# Reshaping an antibody against SWC7

The target is SWR1-complex protein 7 (SWC7) from Kluyveromyces lactis: MSTQNDSIALLLLQITLYHQQELAHADSSLSLDELLVEPIVDNTVVEKFTSHSMVQIYAPELAPLNIRSIKGLISDLFTNTNIQEPKNLITLANHYYSERLNYLQEEKIPELIQQMKDEYRKLAE

The starting binder is an antibody Fv: VH: EVQLVESGGGLVQPGGSLRLSCAASGFTFSSYSMNWVRQAPGKGLEWVSYISSSGDYIYYADSVKGRFTISRDNAKNSLSLQMNSLRDEDTAVYYCAREGGYSSGWLHYYYGMDVWGQGTTVTVSS VL: DIQMTQSPSSVSASVGDRVTITCRASQGIRSWLAWYQQKPGKAPKFLIYKASSLQSGVPSRFSGSGSGTDFTLTISSLQPEDFATYYCQQANSFPYTFGGGTKVEIK

The predicted pose of the binder on its target:
């Protein structure tokens, strides 16, 4: 899975999680603990995700997805993400945040540093 | 200093319209949910409307649904309340109020309205 | 909608008195209750959040207690600046609702 997929997964999880918090805030009959495991995915989640600049720029193929497809993506994150903790929106988000942070620290930042060193050397010539 | 300043109140006939504004300063406006709360003369407080920090979550009191529209412009640090089809019972002082809260990890908690403006008066009278 | 019933509607008290104001929710609201103080011609002032937590800058003579449906605000030793109307407000769910207010007057 590419690092772009990890960032897009994190975005979808964050949008979905925030939506559950707002729903539970608005309606005392909704339990946030239950929504973290079985989130309500509606047009608000779909619109916020598909219109997001990260999706438009880095994953434009996801922009035309409908609610059924977005529900499918969330279901796939619950099913396919291998973590030791009980799965919920928070533990899944923590996983993808950690994967993104590790990529930045171990691979991307060293690569960018090397690219800057190479560009500087070219300019100094 | 944190400040909220309302404007746009006035005298209007039943069925008329007004647009209230609230200018925010001294804090990161885009990080806070906002409310409108009103108080009729000699009466208690009545919540009117809520809008989340992003503007994506909006709720209204039943008494104003379909007539009032809350909005915000985070680039201009302003909150607005468009009031249409005004009625005598809408006569009140209107306050804008900031929703207090904390974030912890991925979770956000809402605690009440920690900053209030001084209010703007709306009078609906024949 | 969650109705908030506040009592008494008014109280006459002297400086130094202990004043207790009650607020009852029609449904459980856990600890999502706030208290406000309002003086004539002024905006409400935030006193207490989450039923019992004092907002920064609020004197320690103010305290809140309760959970579920029954809540109290206590002023342990009333001061001249405490004569005001007090409102409770549930923040558990929309629509937000306020109690009817309790006016604390000088005897």

Heavy-chain residues carry the prefix H:, light-chain residues L:, and target residues none. Numbering runs sequentially along each chain, not by an antibody scheme.

The site is mostly helical. H:W106, in CDR-H3, lies against a largely nonpolar patch that includes L10, L17, I90, A93 and Y97. Aromatic residues from both chains surround the more polar stretch of Y18, Q21, E22 and H25. In CDR-H2, H:D56 forms a salt bridge with K48, while CDR-L3 reaches A26 and the loop residue S28.

All structures and binding outcomes here are computational estimates, and none has been measured. Each variant is built on and compared with the template, the best design so far.

## 1. What happens with H:H108Q and L:F94W?

The modelled interaction gets far weaker, so the template stays. In the template, H:H108 makes a backbone hydrogen bond to Q21 and L:F94 rests against H25 and A26, but the variant cannot be placed reliably on the target. Tryptophan may be too bulky here, though neither change can be blamed alone.

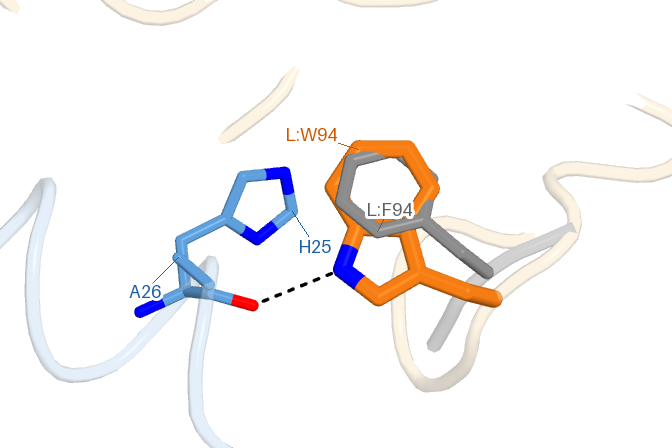
L:F94W beside H25 and A26, with the old binder laid onto the new pose, the old side chain gray, the new one orange and target residues blue. Each close-up shows one of several predicted models, with close polar atoms joined by dashes; the text counts only contacts that most of the models share.

## 2. How do H:G100R, H:G101T and H:H108Y fare?

By the model, this variant is more likely to bind, and it becomes the template. H:Y108 keeps the backbone bond to Q21, adds packing against Y18, Q21 and E22, and hydrogen-bonds to E22. The other two positions make no lasting target contact, although replacing glycines may stiffen CDR-H3. Either effect could contribute.

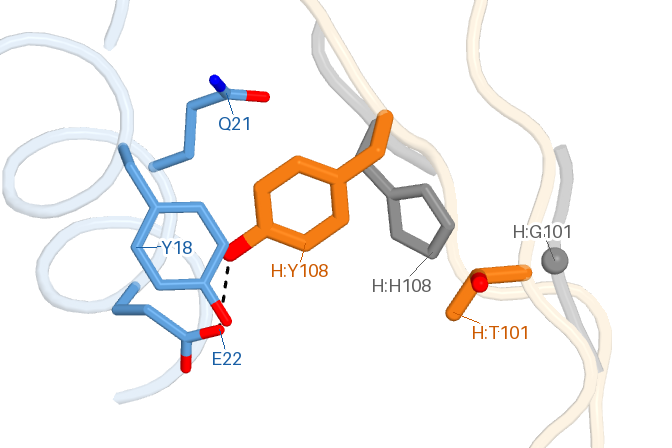
H:H108Y and H:G101T, shown with Y18, Q21 and E22.

## 3. What follows from H:E99D, H:S103T and H:Y109T?

Binding becomes less likely in the model, and the changes are dropped. None of these CDR-H3 positions steadily touches the target before or after. Elsewhere, H25 trades a hydrogen bond with L:Y96 for a backbone bond with L:A91, which suggests an indirect effect on loop shape.

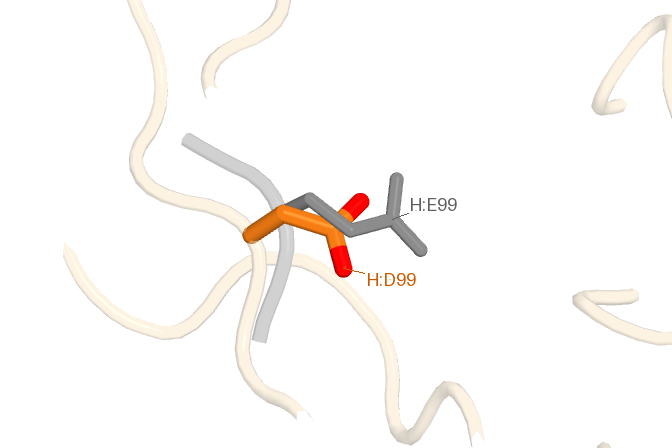
H:E99D, with no target residue close enough to draw.

## 4. Do H:S54D and L:F94Y make a difference?

The modelled interaction is about the same, so neither is kept. In CDR-H2, aspartate turns a glancing contact with K48 into a salt bridge, while L:Y94 meets H25 and A26 as phenylalanine does. H:Y108 loses its Q21 packing and E22 hydrogen bond, perhaps offsetting the new charge pair.

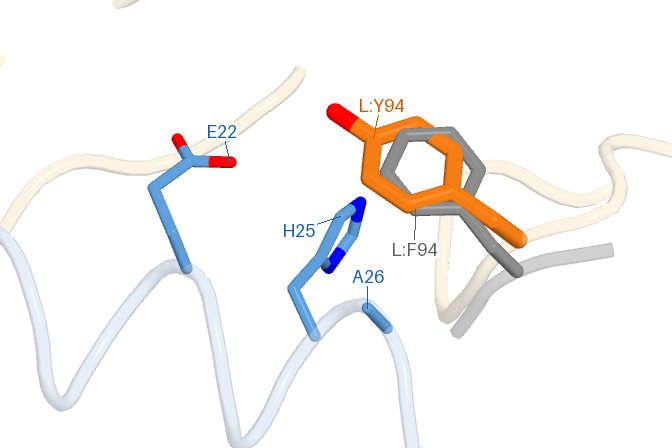
L:F94Y with E22, H25 and A26.

## 5. What does L:S93R do alone?

It weakens the modelled interaction and is set aside. The long arginine lies against H25 and S28, which serine only grazes. However, H:L107 leaves I90, and H:Y108 loses its Q21 packing and E22 bond. A local gain in CDR-L3 seems to come at CDR-H3's expense.

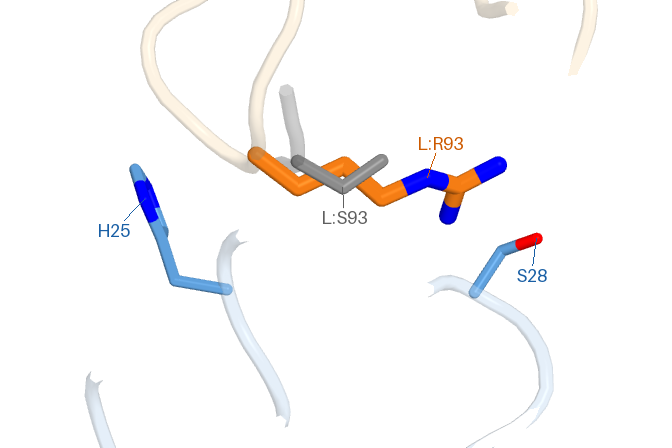
L:S93R beside H25 and S28.

## 6. What about H:S53T, H:S54D, H:Y110W and L:S93R together?

This variant is slightly more likely to bind, by the model, and all four changes enter the template. At H:110, tryptophan gives up tyrosine's hydrogen bond to E22 but spreads its larger ring across Q21, E22 and H25, while H:Y50 bonds to E22 instead. H:D54 pairs with K48, L:R93 meets H25 and S28, and H:T53 makes no steady contact. A change that is unfavorable alone, like L:S93R, can thus travel within a favorable set.

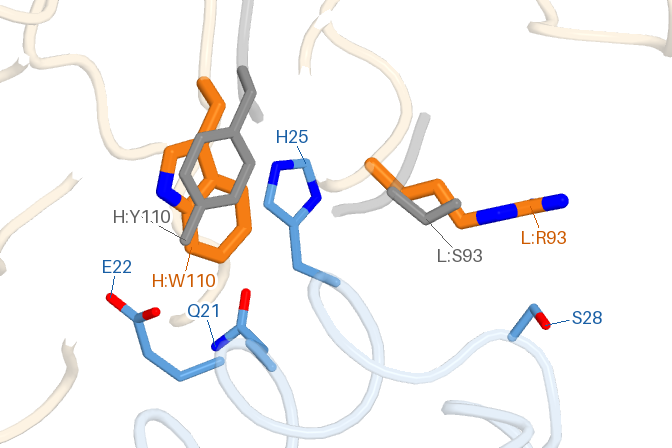
H:Y110W and L:S93R with Q21, E22, H25 and S28.

## 7. Where do H:Y109E, H:W110Y and L:F94Y lead?

Predicted binding holds level, and the template stands. Both new tyrosines hydrogen-bond to E22, a natural partner for their hydroxyls, but H:Y50 loses that bond and CDR-H2 loses some packing against T44 and K48. H:E109 does not engage the target. The gains and losses appear to balance.

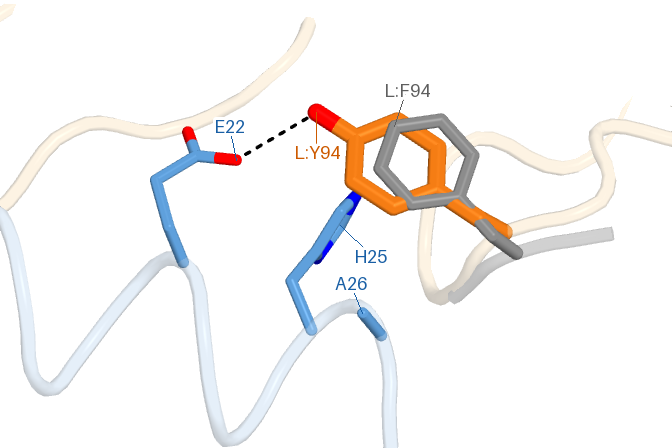
L:F94Y near E22, H25 and A26.

## 8. And H:W110Y with only L:F94Y?

Again the modelled interaction hardly moves, and neither change is retained. Both tyrosines bond to E22, as do H:Y59 and H:Y108, while H:Y50 lets go. Extra hydrogen bonds may bring little because polar groups must give up water to form them.

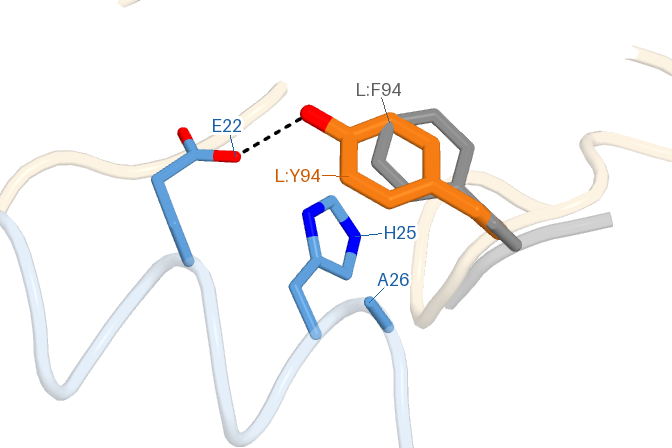
L:F94Y alongside E22, H25 and A26.

## 9. What is L:F94Y worth by itself?

The model finds binding about as likely as before, leaving the template in place. Tyrosine preserves the backbone bond with H25 and the packing against H25 and A26, and adds a bond to E22. Meanwhile H:W106 loses its L17 contact and backbone bond to Q21. Either ring seems to suit L:94.

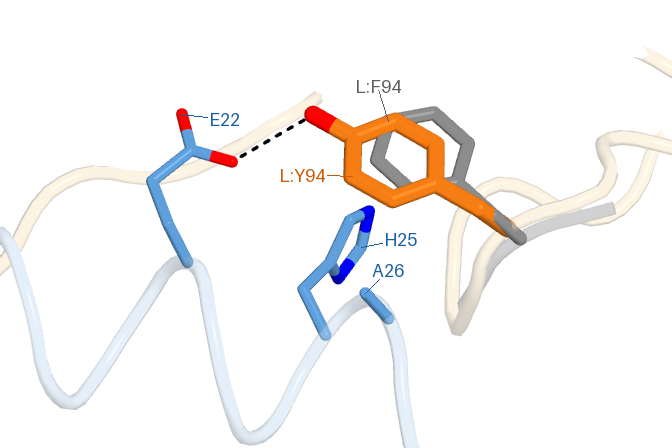
The single change L:F94Y, with E22, H25 and A26.

## 10. How does the model judge H:Y102S, H:Y108Q and L:F94Y?

The modelled interaction is essentially unchanged, so the variant is left behind. H:Q108 keeps the Y18 packing and the Q21 bond, which uses backbone and so needs no ring. H:102 has no steady target contact as either residue, and L:Y94 again reaches E22.

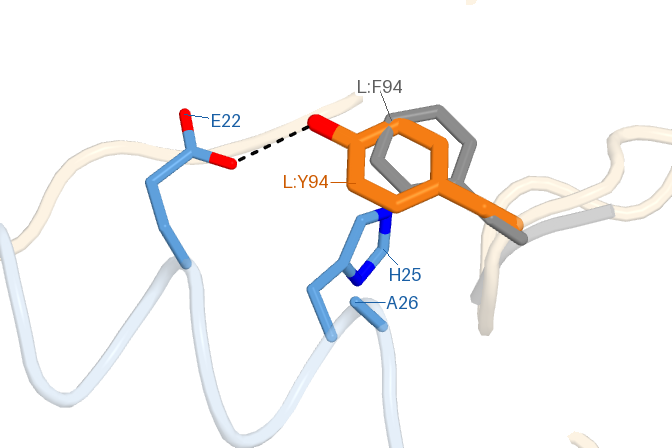
L:F94Y shown with E22, H25 and A26.

## 11. What if H:S104T accompanies H:Y108Q and L:F94Y?

Binding is about equally likely, by the model, and nothing carries forward. H:104 stays out of steady contact, and H:Q108 preserves the tyrosine's contacts. E22 gains L:Y94 as a partner but loses H:Y50, which looks like an even exchange.

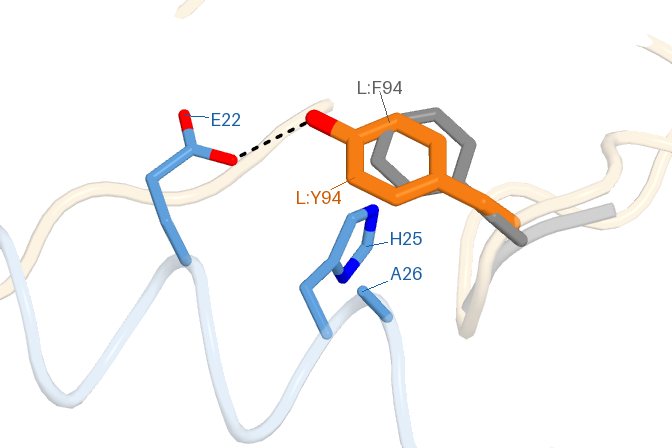
A close view of L:F94Y, E22, H25 and A26.

## 12. What comes of pairing H:S33N with L:F94Y?

The modelled interaction gets slightly stronger, and this variant becomes the template. L:Y94 adds its familiar bond to E22. Since that change alone is neutral on the same template, the small gain points to H:S33N, at least in this pairing. This CDR-H1 position has no steady target contact, so the contacts do not explain the gain.

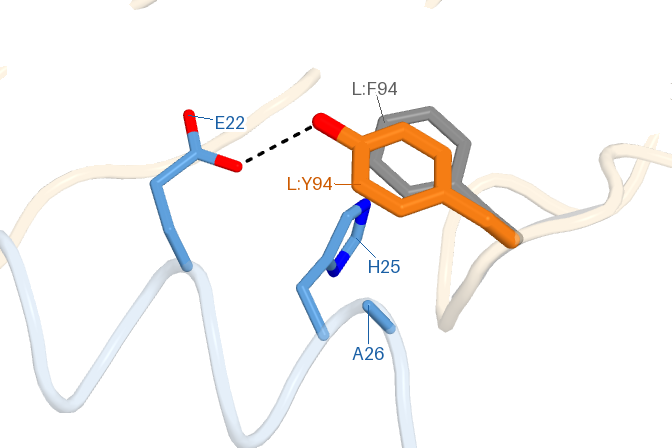
L:F94Y next to E22, H25 and A26.

## 13. How do H:Y108S and H:W110T play out?

By the model, the variant is less likely to bind, and it is discarded. H:S108 retains the backbone bond to Q21 but no longer packs against Y18, and H:T110 loses tryptophan's hold on Q21, E22 and H25. These short side chains probably leave too much of the helix uncovered.

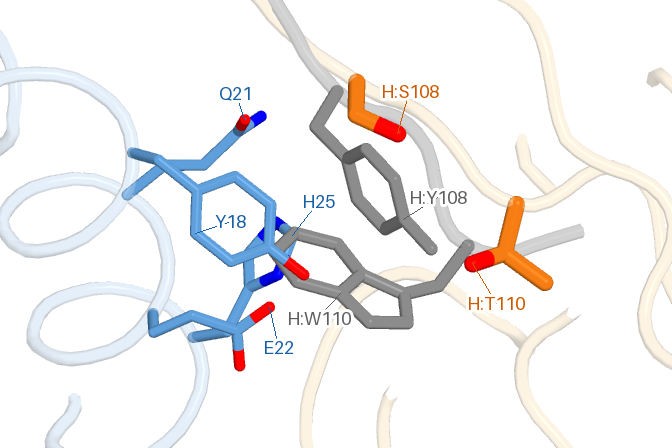
H:W110T and H:Y108S with Y18, Q21, E22 and H25.

## 14. What is the effect of H:Y108Q, L:A91S and L:N92H?

Predicted binding stays much the same, and the template is kept. Glutamine again holds Y18 and Q21. In CDR-L3, L:S91 gains a backbone bond to H25 and L:H92 keeps the existing one, while L:R93 slips off H25. Bonds made through the backbone may leave some freedom in side-chain choice.

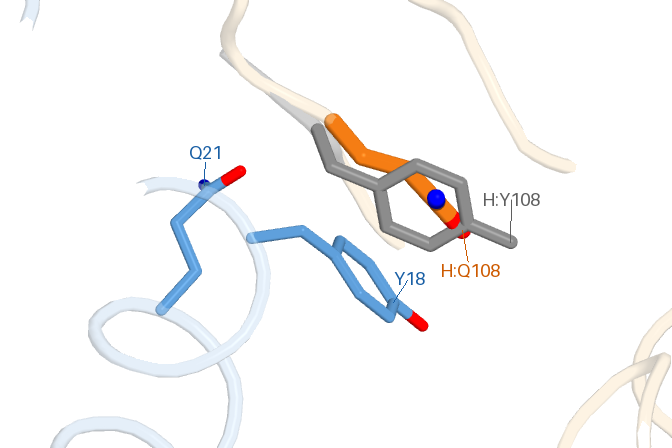
H:Y108Q beside Y18 and Q21.

## 15. Do H:T53S and H:G55S shift anything?

The modelled interaction remains comparable, and neither change is adopted. These CDR-H2 positions have no lasting target contact in either form, which may be why small replacements are tolerated. H:W106 loses its Q14 packing and Q21 backbone bond without evident cost.

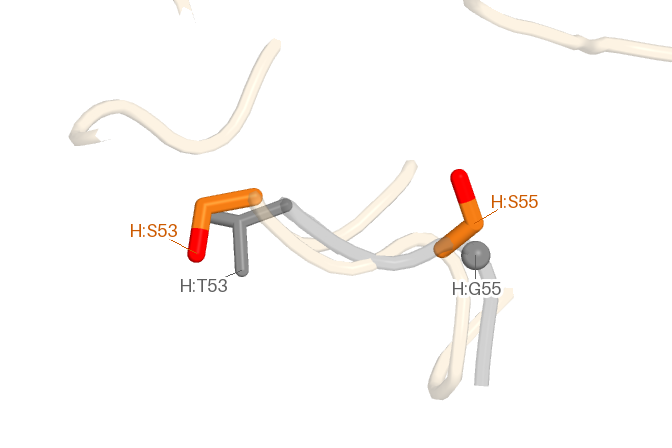
H:T53S and H:G55S, with no target residue near enough to show.

## 16. What do H:Y102S, H:Y108H and H:Y109E bring?

Binding becomes slightly more likely, by the model, giving a new template. The restored H:H108 keeps the Y18 packing and Q21 backbone bond, and the other two positions make no steady contact. Nearby, H:W106 loses its Q21 bond but settles against N94, and H:L107 reaches L17. CDR-H3 may sit a little better, though no single change can take the credit.

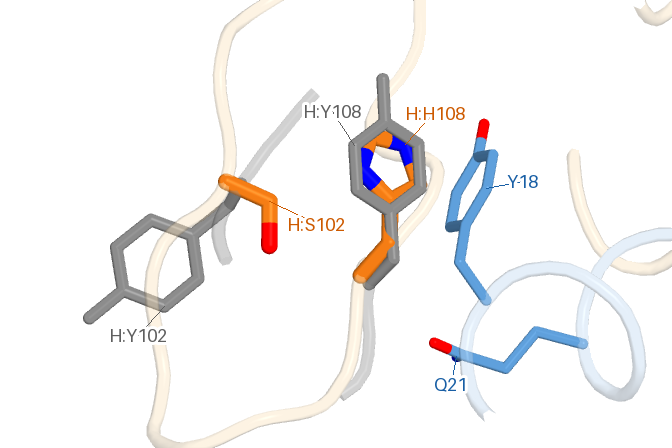
H:Y108H and H:Y102S with Y18 and Q21.

## 17. What happens with H:H108Q and L:N92H?

The modelled interaction gets weaker, so both are dropped. H:Q108 still meets Y18 and Q21, and L:H92 keeps the backbone bond to H25, although L:A91 loses its own. The contacts offer little explanation. Both residues are tolerated in variant 14, so their effect seems to depend on their neighbors.

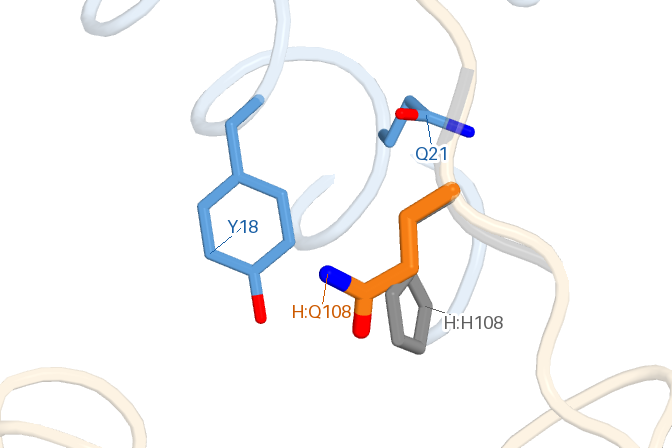
H:H108Q beside Y18 and Q21.

## What SWC7 asks of a binder

The best design is variant 16, far more likely to bind than the starting antibody, by the model: VH: EVQLVESGGGLVQPGGSLRLSCAASGFTFSSYNMNWVRQAPGKGLEWVSYISTDGDYIYYADSVKGRFTISRDNAKNSLSLQMNSLRDEDTAVYYCARERTSSSGWLHEWYGMDVWGQGTTVTVSS VL: DIQMTQSPSSVSASVGDRVTITCRASQGIRSWLAWYQQKPGKAPKFLIYKASSLQSGVPSRFSGSGSGTDFTLTISSLQPEDFATYYCQQANRYPYTFGGGTKVEIK

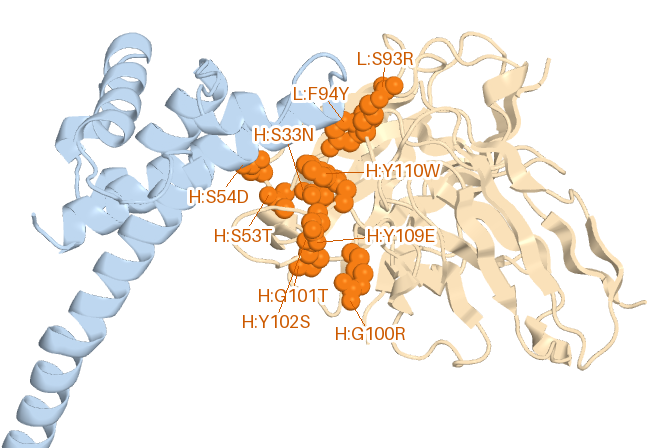
The whole final complex, with the target pale blue, the binder pale orange and side chains that differ from the start as orange spheres.

It carries H:S33N, H:S53T, H:S54D, H:G100R, H:G101T, H:Y102S, H:Y109E, H:Y110W, L:S93R and L:F94Y, and its interface is predicted with confidence.

The predictions favor a design with large nonpolar side chains, H:W106 and H:L107, on the patch around L10, I90 and Y97, and with H:Y50, H:Y57, H:Y59 and L:Y96 along the helix from Y18 to A26. These positions are never varied, so their importance is inferred from contacts. Acidic H:D54 and H:D56 complement K48, although H:D54 shows no separate benefit.

Around E22 and H25, the predictions favor aromatic rings: tryptophan or tyrosine at H:110, and phenylalanine or tyrosine at L:94. H:108 suits histidine or tyrosine against Y18, with glutamine less dependable. Positions outside the contact surface also deserve attention, since the clearest gain includes replacing the glycines at H:100 and H:101.

The predictions argue against shrinking H:108 and H:110 together, pairing H:H108Q with L:F94W or L:N92H, introducing L:S93R alone, and combining H:E99D, H:S103T and H:Y109T. They favor keeping the helix well covered and judging each new contact by what it displaces elsewhere.